User: The target is a YqcI/YcgG family protein from Alphaproteobacteria.

Target sequence: MQTSEPHPFAAAFGEFIANPDFPCVGAKSALARGGVKILAARDLTSAWNDLEIHSELVAWARAYRQNPGGFRSLAVVFATPGGLDEQQFEAALWARLQSLADKDAWKGLAPDPRVCADPDNPRFSLSFGGEAFFVVGLHPHASRPARRFAHPTLVFNLHDQFETLRREGRYERMRAAILARDEELAGSINPMLARHGEASEAAQYSGRAVGADWRPPFQDPRAA

Starting binder: MSREEMREAVKEALKLLREARKEFLKTVDEGGGVDPRIKDLVLSKVAELFGEEFFREFEAYIREEDGKVSPDRFRKLINDVIDQLEKFYELYFE

Predicted structure:
Amino acid sequence: MQTSEPHPFAAAFGEFIANPDFPCVGAKSALARGGVKILAARDLTSAWNDLEIHSELVAWARAYRQNPGGFRSLAVVFATPGGLDEQQFEAALWARLQSLADKDAWKGLAPDPRVCADPDNPRFSLSFGGEAFFVVGLHPHASRPARRFAHPTLVFNLHDQFETLRREGRYERMRAAILARDEELAGSINPMLARHGEASEAAQYSGRAVGADWRPPFQDPRAA
Amino acid sequence: MSREEMREAVKEALKLLREARKEFLKTVDEGGGVDPRIKDLVLSKVAELFGEEFFREFEAYIREEDGKVSPDRFRKLINDVIDQLEKFYELYFE
Repeated sequence: MQTSEPHPFAAAFGEFIANPDFPCVGAKSALARGGVKILAARDLTSAWNDLEIHSELVAWARAYRQNPGGFRSLAVVFATPGGLDEQQFEAALWARLQSLADKDAWKGLAPDPRVCADPDNPRFSLSFGGEAFFVVGLHPHASRPARRFAHPTLVFNLHDQFETLRREGRYERMRAAILARDEELAGSINPMLARHGEASEAAQYSGRAVGADWRPPFQDPRAA
Repeated sequence: MSREEMREAVKEALKLLREARKEFLKTVDEGGGVDPRIKDLVLSKVAELFGEEFFREFEAYIREEDGKVSPDRFRKLINDVIDQLEKFYELYFE
């Protein structure tokens, strides 16, 4: 096979997060504490790595349930494709998530009962291994510099980490800091971050700016 | 695709790939190269199951600098595919 070198991908991703200009302070904290795990994958448009990705998501959810707290992120860095525009990347991201969600359902795993599994609901969150996740997509052609990483990447963040910040009254300060840093980096306000909390968080996954009528191109695998 | 439809597709793919591997190994043991029909069958099944981009990636991977298909690289490819499908079947359908 044409080789992909997991070490260069992992190092490049770590440097992207560690860059002082990178806006997500939670991700920086997770990286500094060893709470970021990086998986190398081949192609975002393919199910080739789904078994490894899904197995890790289930393990990640279990580890969090056993010891909640702190920021943890699972980053899946795909070698290709590097040429997708924002609409193509969004489609590829949701196709990958659909494929992983189907596998979660086939394994008999229930969604996180604290969120809504119906993608038409504003409280919808994607679940793996019984825990809800917030997904951040990165790709070379992302319109926002904070999302513009050299390789297509899906970063899986446990939803409960953000709910804990909300319960502690710390969420809005963190969000404001991220929004301000993203604005400074890009030279303009990120319209999707500015609208956070007004619609489903799933609208933010791909990084593409979408309208208020946007619906996730996703079907609940347990409804069929 | 339903769970049962996927289960059957993986079973059929494993049966086909195991037979292709057996034929490939016999040909190599007799001093032959990789039969182009076996190569195309394996790569087409991989593309069907994992996506068309893997057809091109694996076509390039299995070839040496002179353009000939390497039996050693093809052996590794077909073993990796079968192993992946066996693990997938065990994890989701057992």

Model: Every structure and every effect on binding described here comes from computation, not from measurement.

User: What does E53R do in the binder's third helix?

Model: Glu53 lies against the target's Asp43, pairing two negative charges. The mutation is predicted to be harmful. The mutant has no reliably modelled pose, so contacts cannot explain why an opposite charge fares worse. The starting binder remains the template, the design that mutations are made on.

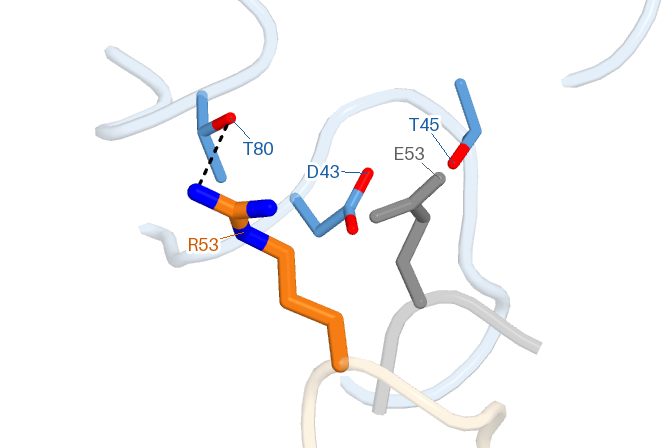
E53R is shown with the old side chain in gray, the new one in orange, and the target's Asp43, Thr45 and Thr80 in blue. These views use one predicted model apiece and draw its polar contacts as dashes; only those that persist from model to model count as bonds in the text.

User: What about F54A, next door?

Model: Phe54 rests against the target's Arg42, Ser46 and Trp48. Trimming it is predicted to be very helpful. Ala54 only grazes Ser46, but binder Phe50 gains a backbone-to-backbone hydrogen bond with target Ala47, while binder Glu57 and Gln84 settle against Arg42 and Trp48, respectively. The bulky ring probably obstructs a closer fit. This mutant becomes the template.

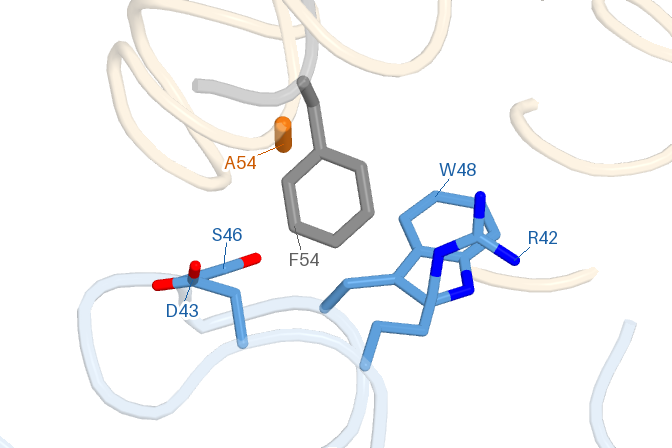
F54A is shown with the target's Arg42, Asp43, Ser46 and Trp48.

User: How does R3A fare in the first helix?

Model: Arg3 leans on target Trp106 and hydrogen-bonds to its backbone. Alanine is predicted to be very harmful. It still touches Trp106 but loses the bond, suggesting that arginine's reach and polar tip matter. Arg3 stays.

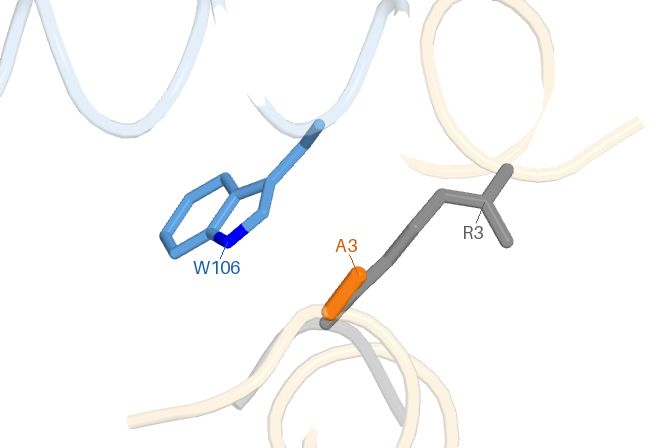
R3A is shown beside the target's Trp106.

User: And Q84M, in the fourth helix?

Model: Gln84 contacts target Trp48 and forms a hydrogen bond with its backbone. On this template, the swap is predicted to be strongly harmful. Met84 touches the target's Trp48 and Leu51 without that bond, and binder Glu57 loses its packing against target Arg42. The added nonpolar contact apparently fails to cover those losses in this setting, so Gln84 is kept.

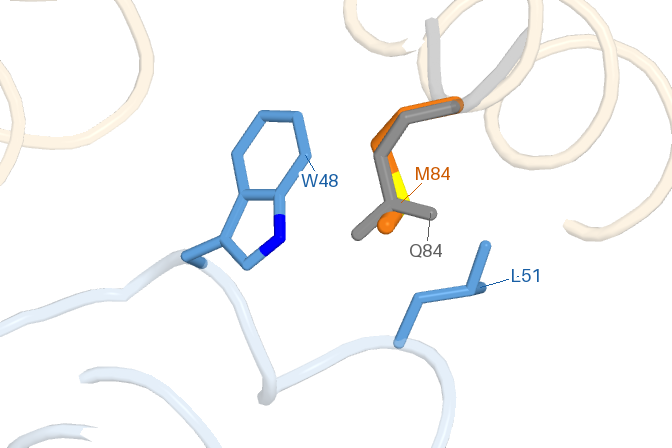
Q84M is shown with the target's Trp48 and Leu51.

User: What happens with F58H in the third helix?

Model: Phe58 sits against target Trp48. Histidine is predicted to be harmless, with no real gain. It keeps that contact and hydrogen-bonds to target Arg42, while binder Phe88 parts from target Lys103. These shifts may cancel out. The template is unchanged.

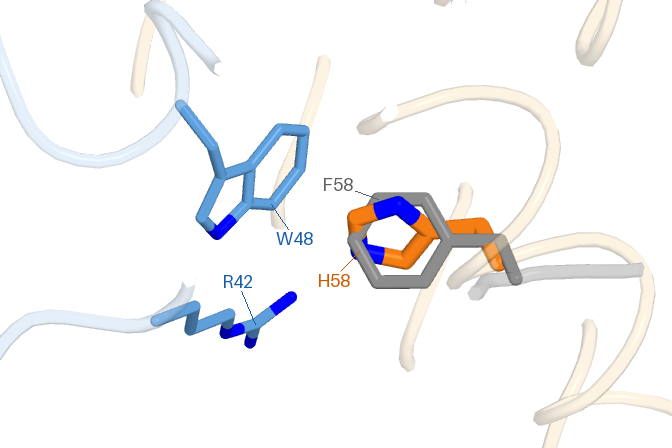
F58H is shown with the target's Arg42 and Trp48.

User: What does F88M do in the fourth helix?

Model: Phe88 contacts the target's Lys103 and Trp106. This mutation is predicted to be helpful. Met88 just brushes target Leu51, binder Phe93 gains contact with Trp106, and binder Leu91 loses a backbone hydrogen bond to target Lys107. A flexible chain may let the helix end settle better than the ring does. The template now carries F54A+F88M.

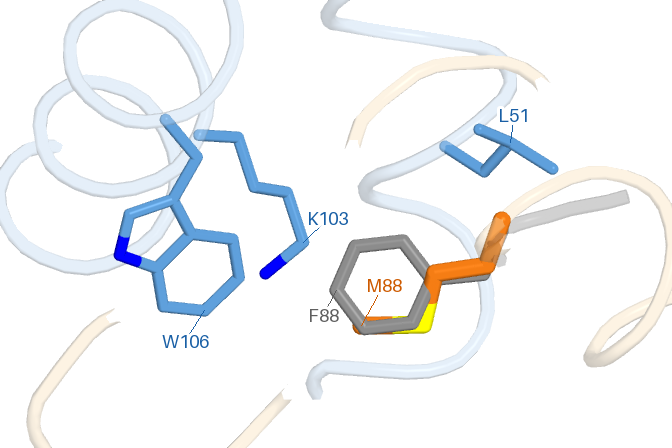
F88M is shown with the target's Leu51, Lys103 and Trp106.

User: And Y92K, a turn further along?

Model: Tyr92 hydrogen-bonds to target His54 and nestles among that residue, Lys103, Trp106 and Lys107. Lysine is predicted to be severely harmful. No dependable pose emerges, but removing the ring and placing a positive charge near two target lysines are plausible causes. Tyr92 stays.

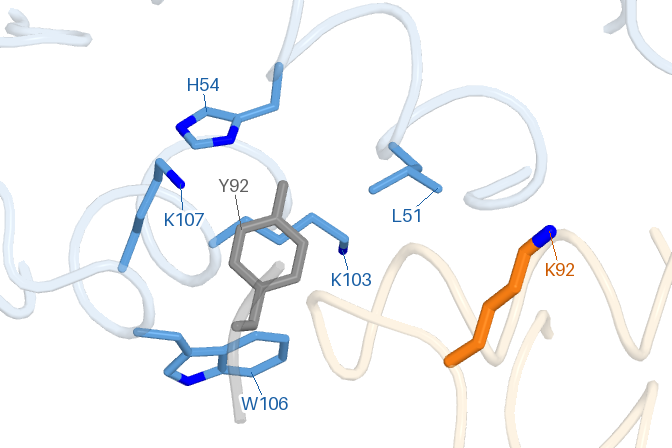
The Y92K mutant is laid onto the template's pose, with the target's Leu51, His54, Lys103, Trp106 and Lys107.

User: How about E57F in the third helix?

Model: Glu57 lies along target Arg42 and forms a salt bridge with it. The change is predicted to be harmless. Phe57 still lies against Arg42, and ring packing may make up for the lost charge pair. With nothing gained, the template keeps Glu57.

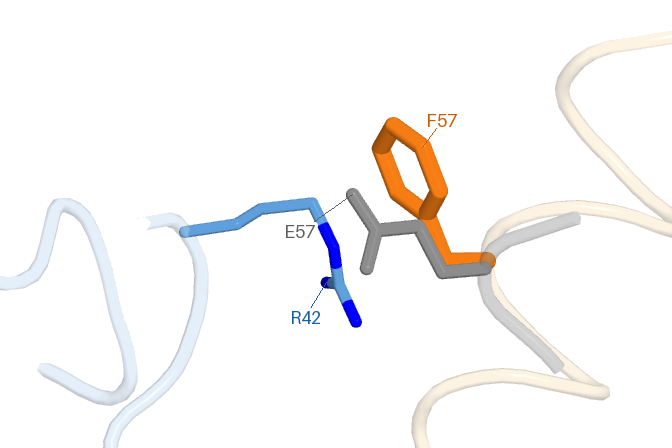
E57F is shown beside the target's Arg42.

User: What about F58M?

Model: In this template, Phe58 touches the target's Met1 and Trp48. Methionine is predicted to be neutral. It retains only the Trp48 contact, and binder Glu57 ends up near the like-charged target Asp43. Covering Trp48 seems not to require a ring. The mutation is not carried forward.

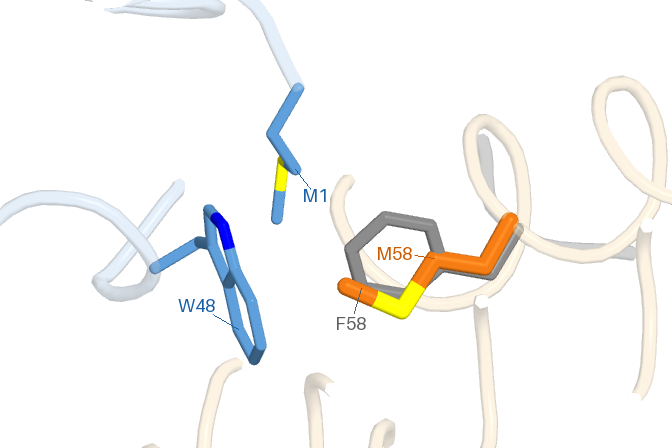
F58M is shown with the target's Met1 and Trp48.

User: What does E53S do?

Model: Glu53 still presses its negative charge close to target Asp43. Serine is predicted to be helpful. It stays against Asp43 and hydrogen-bonds to both that residue and target Thr45, so the small hydroxyl likely replaces repulsion with a polar match. The template becomes E53S+F54A+F88M.

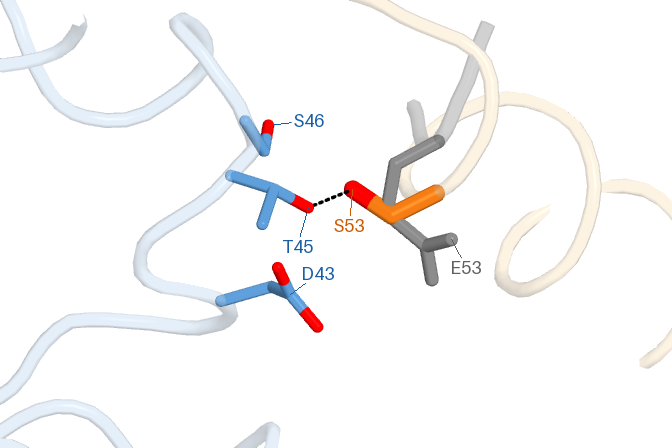
E53S is shown with the target's Asp43, Thr45 and Ser46.

User: And F50T, in the second helix?

Model: Phe50 covers the target's Ala47 and Trp48, and its backbone bonds to that of Ala47. Replacing it is predicted to be very harmful. Thr50 keeps these contacts and adds a backbone hydrogen bond to target Ser46, while binder Met88 reaches target Trp106. The contacts alone do not explain the drop, though threonine presumably buries less nonpolar surface. Phe50 stays.

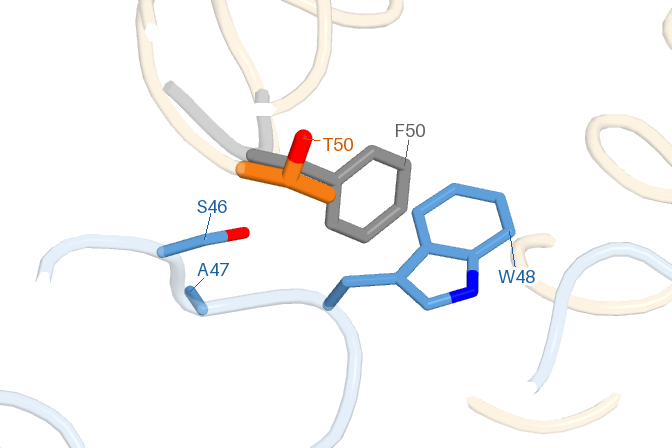
F50T is shown with the target's Ser46, Ala47 and Trp48.

User: How does P36K fare in the same helix?

Model: Pro36 has no lasting contact with the target. The mutation is predicted to be harmless. Lys36 makes none either, which probably explains the indifference, although binder Met88 slips off target Leu51. The template stands.

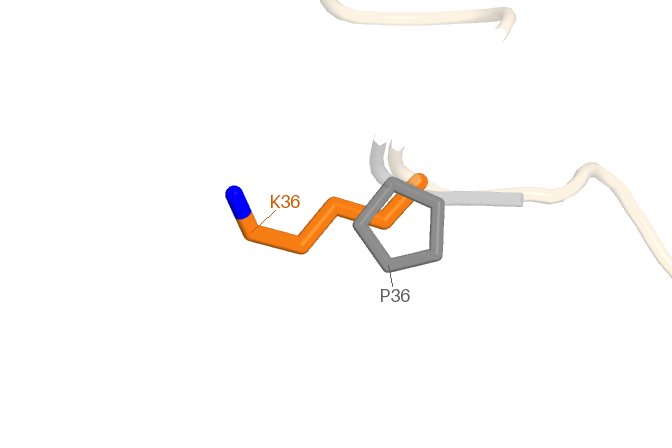
P36K is shown with no target residue near enough to draw.

User: What about F58L?

Model: Phe58 rests on target Trp48. Leucine is predicted to be harmful. It also touches Trp48, but binder Met88 and Tyr92 both lose contact with target Leu51. Its branched shape may seat the binder less well than a flat ring or a flexible methionine does. Phe58 is retained.

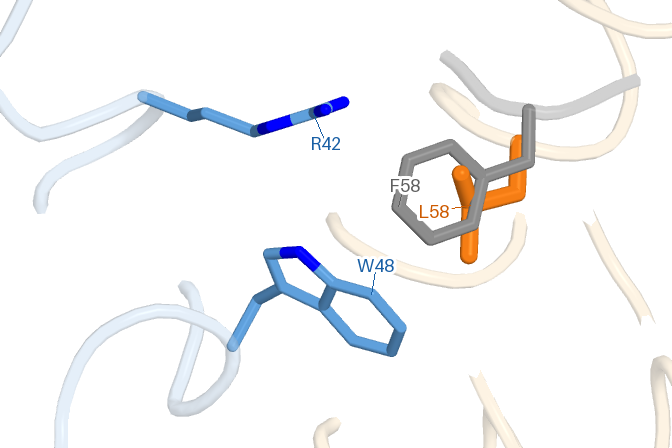
F58L is shown with the target's Arg42 and Trp48.

User: And S2V, in the loop before the first helix?

Model: Ser2 only skims target Trp106. Valine is predicted to be harmless. Its contact is equally faint, so the position seems peripheral, although binder Tyr92 loses touch with target Leu51. The template keeps Ser2.

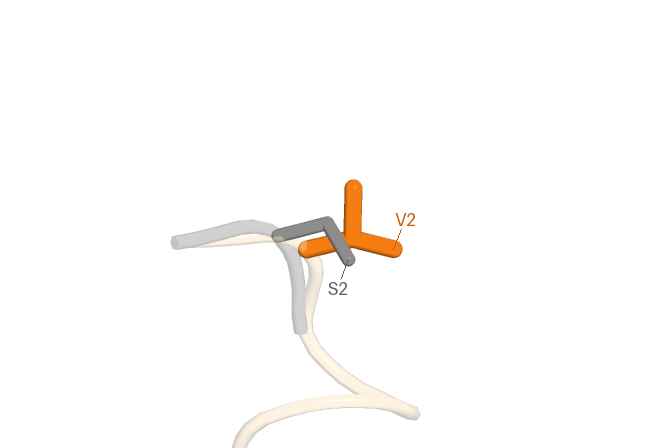
S2V is shown with no target residue close enough to include.

User: What does D80F do in the fourth helix?

Model: Asp80 scarcely reaches target Trp48. A ring here is predicted to be strongly harmful. Phe80 does lie against Trp48, but binder Gln84 loses its hydrogen bond to that residue's backbone, and binder Met88 leaves target Leu51. The extra bulk may push the helix out of position. Asp80 stays.

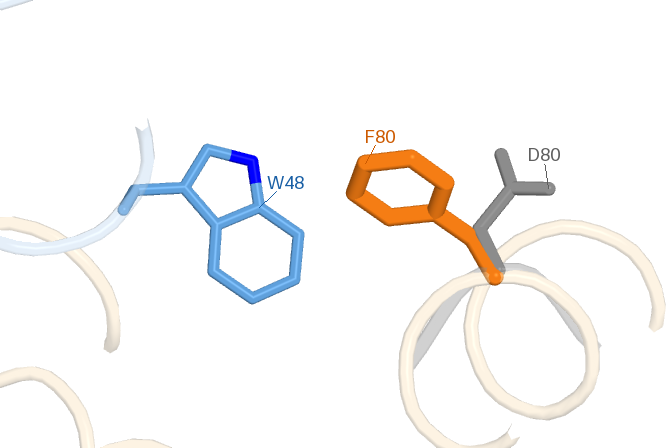
D80F is shown beside the target's Trp48.

User: How about M88L?

Model: Met88 now rests against target Leu51. This swap is predicted to be neutral. Leu88 lightly touches the target's Leu51 and Lys103, and binder Leu91 regains its backbone hydrogen bond to target Lys107. Either nonaromatic, hydrophobic chain seems to fit. Met88 remains.

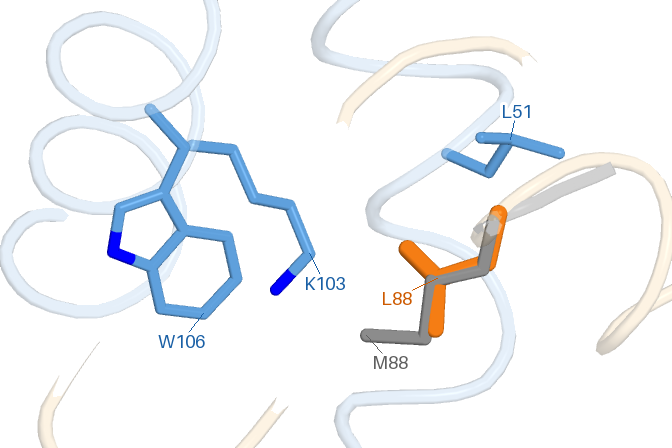
M88L is shown with the target's Leu51, Lys103 and Trp106.

User: What does Q84M do on the current template?

Model: Gln84 still touches target Trp48 and bonds to its backbone. Here the mutation is predicted to be harmless. Met84 again trades the bond for contact with target Leu51 while staying on Trp48, and binder Tyr92 loses contact with Leu51. The template has acquired E53S+F88M since the earlier Q84M mutant, which may make the bond more dispensable, though neither mutation can be credited alone. Gln84 is kept.

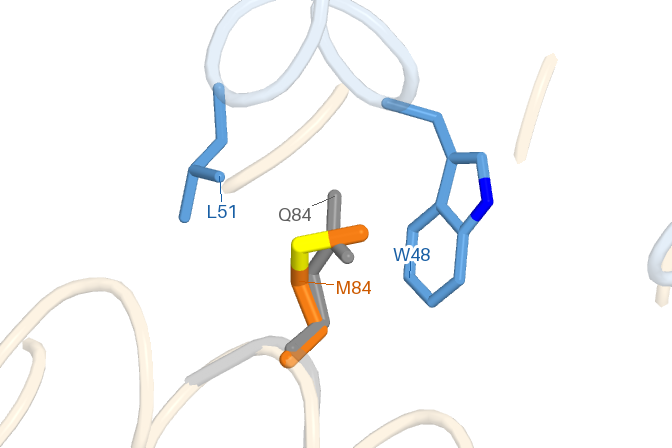
Q84M is shown with the target's Trp48 and Leu51.

User: Which design is best overall?

Model: The E53S+F54A+F88M mutant is predicted to bind far better than the starting binder, and its interface is modelled with confidence.

Its sequence: MSREEMREAVKEALKLLREARKEFLKTVDEGGGVDPRIKDLVLSKVAELFGESAFREFEAYIREEDGKVSPDRFRKLINDVIDQLEKMYELYFE

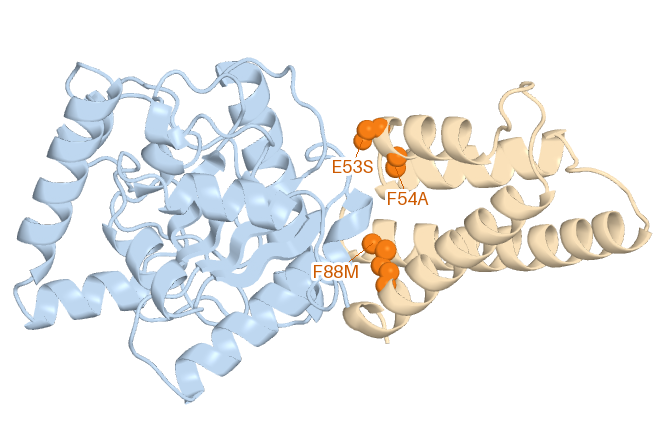
The whole complex is shown with the target in pale blue, the binder in pale orange, and the side chains of E53S+F54A+F88M as orange spheres.

User: What does this target want from a binder?

Model: The predictions favor covering its two tryptophans. The binder's Phe50, Phe58, Val81 and Gln84 surround target Trp48, while its Arg3, Met6, Tyr92 and Phe93 meet target Trp106. Within the binder, they favor a large nonpolar ring at 50, a long hydrogen-bond donor at 3, and tyrosine at 92 to bond with target His54. Glutamine is the safer choice at 84, since tolerance of methionine depends on the template.

Elsewhere in the binder, they favor a small hydroxyl at 53 facing the target's Asp43 and Thr45, a small residue at 54, and methionine or leucine at 88 near target Leu51. Position 57 accepts glutamate or phenylalanine against target Arg42, and 58 accepts phenylalanine, histidine or methionine. They disfavor long charged side chains at 53, leucine at 58, lysine at 92, and bulky rings at 54, 80 and 88, where direct contact seems to come at the expense of the surrounding fit.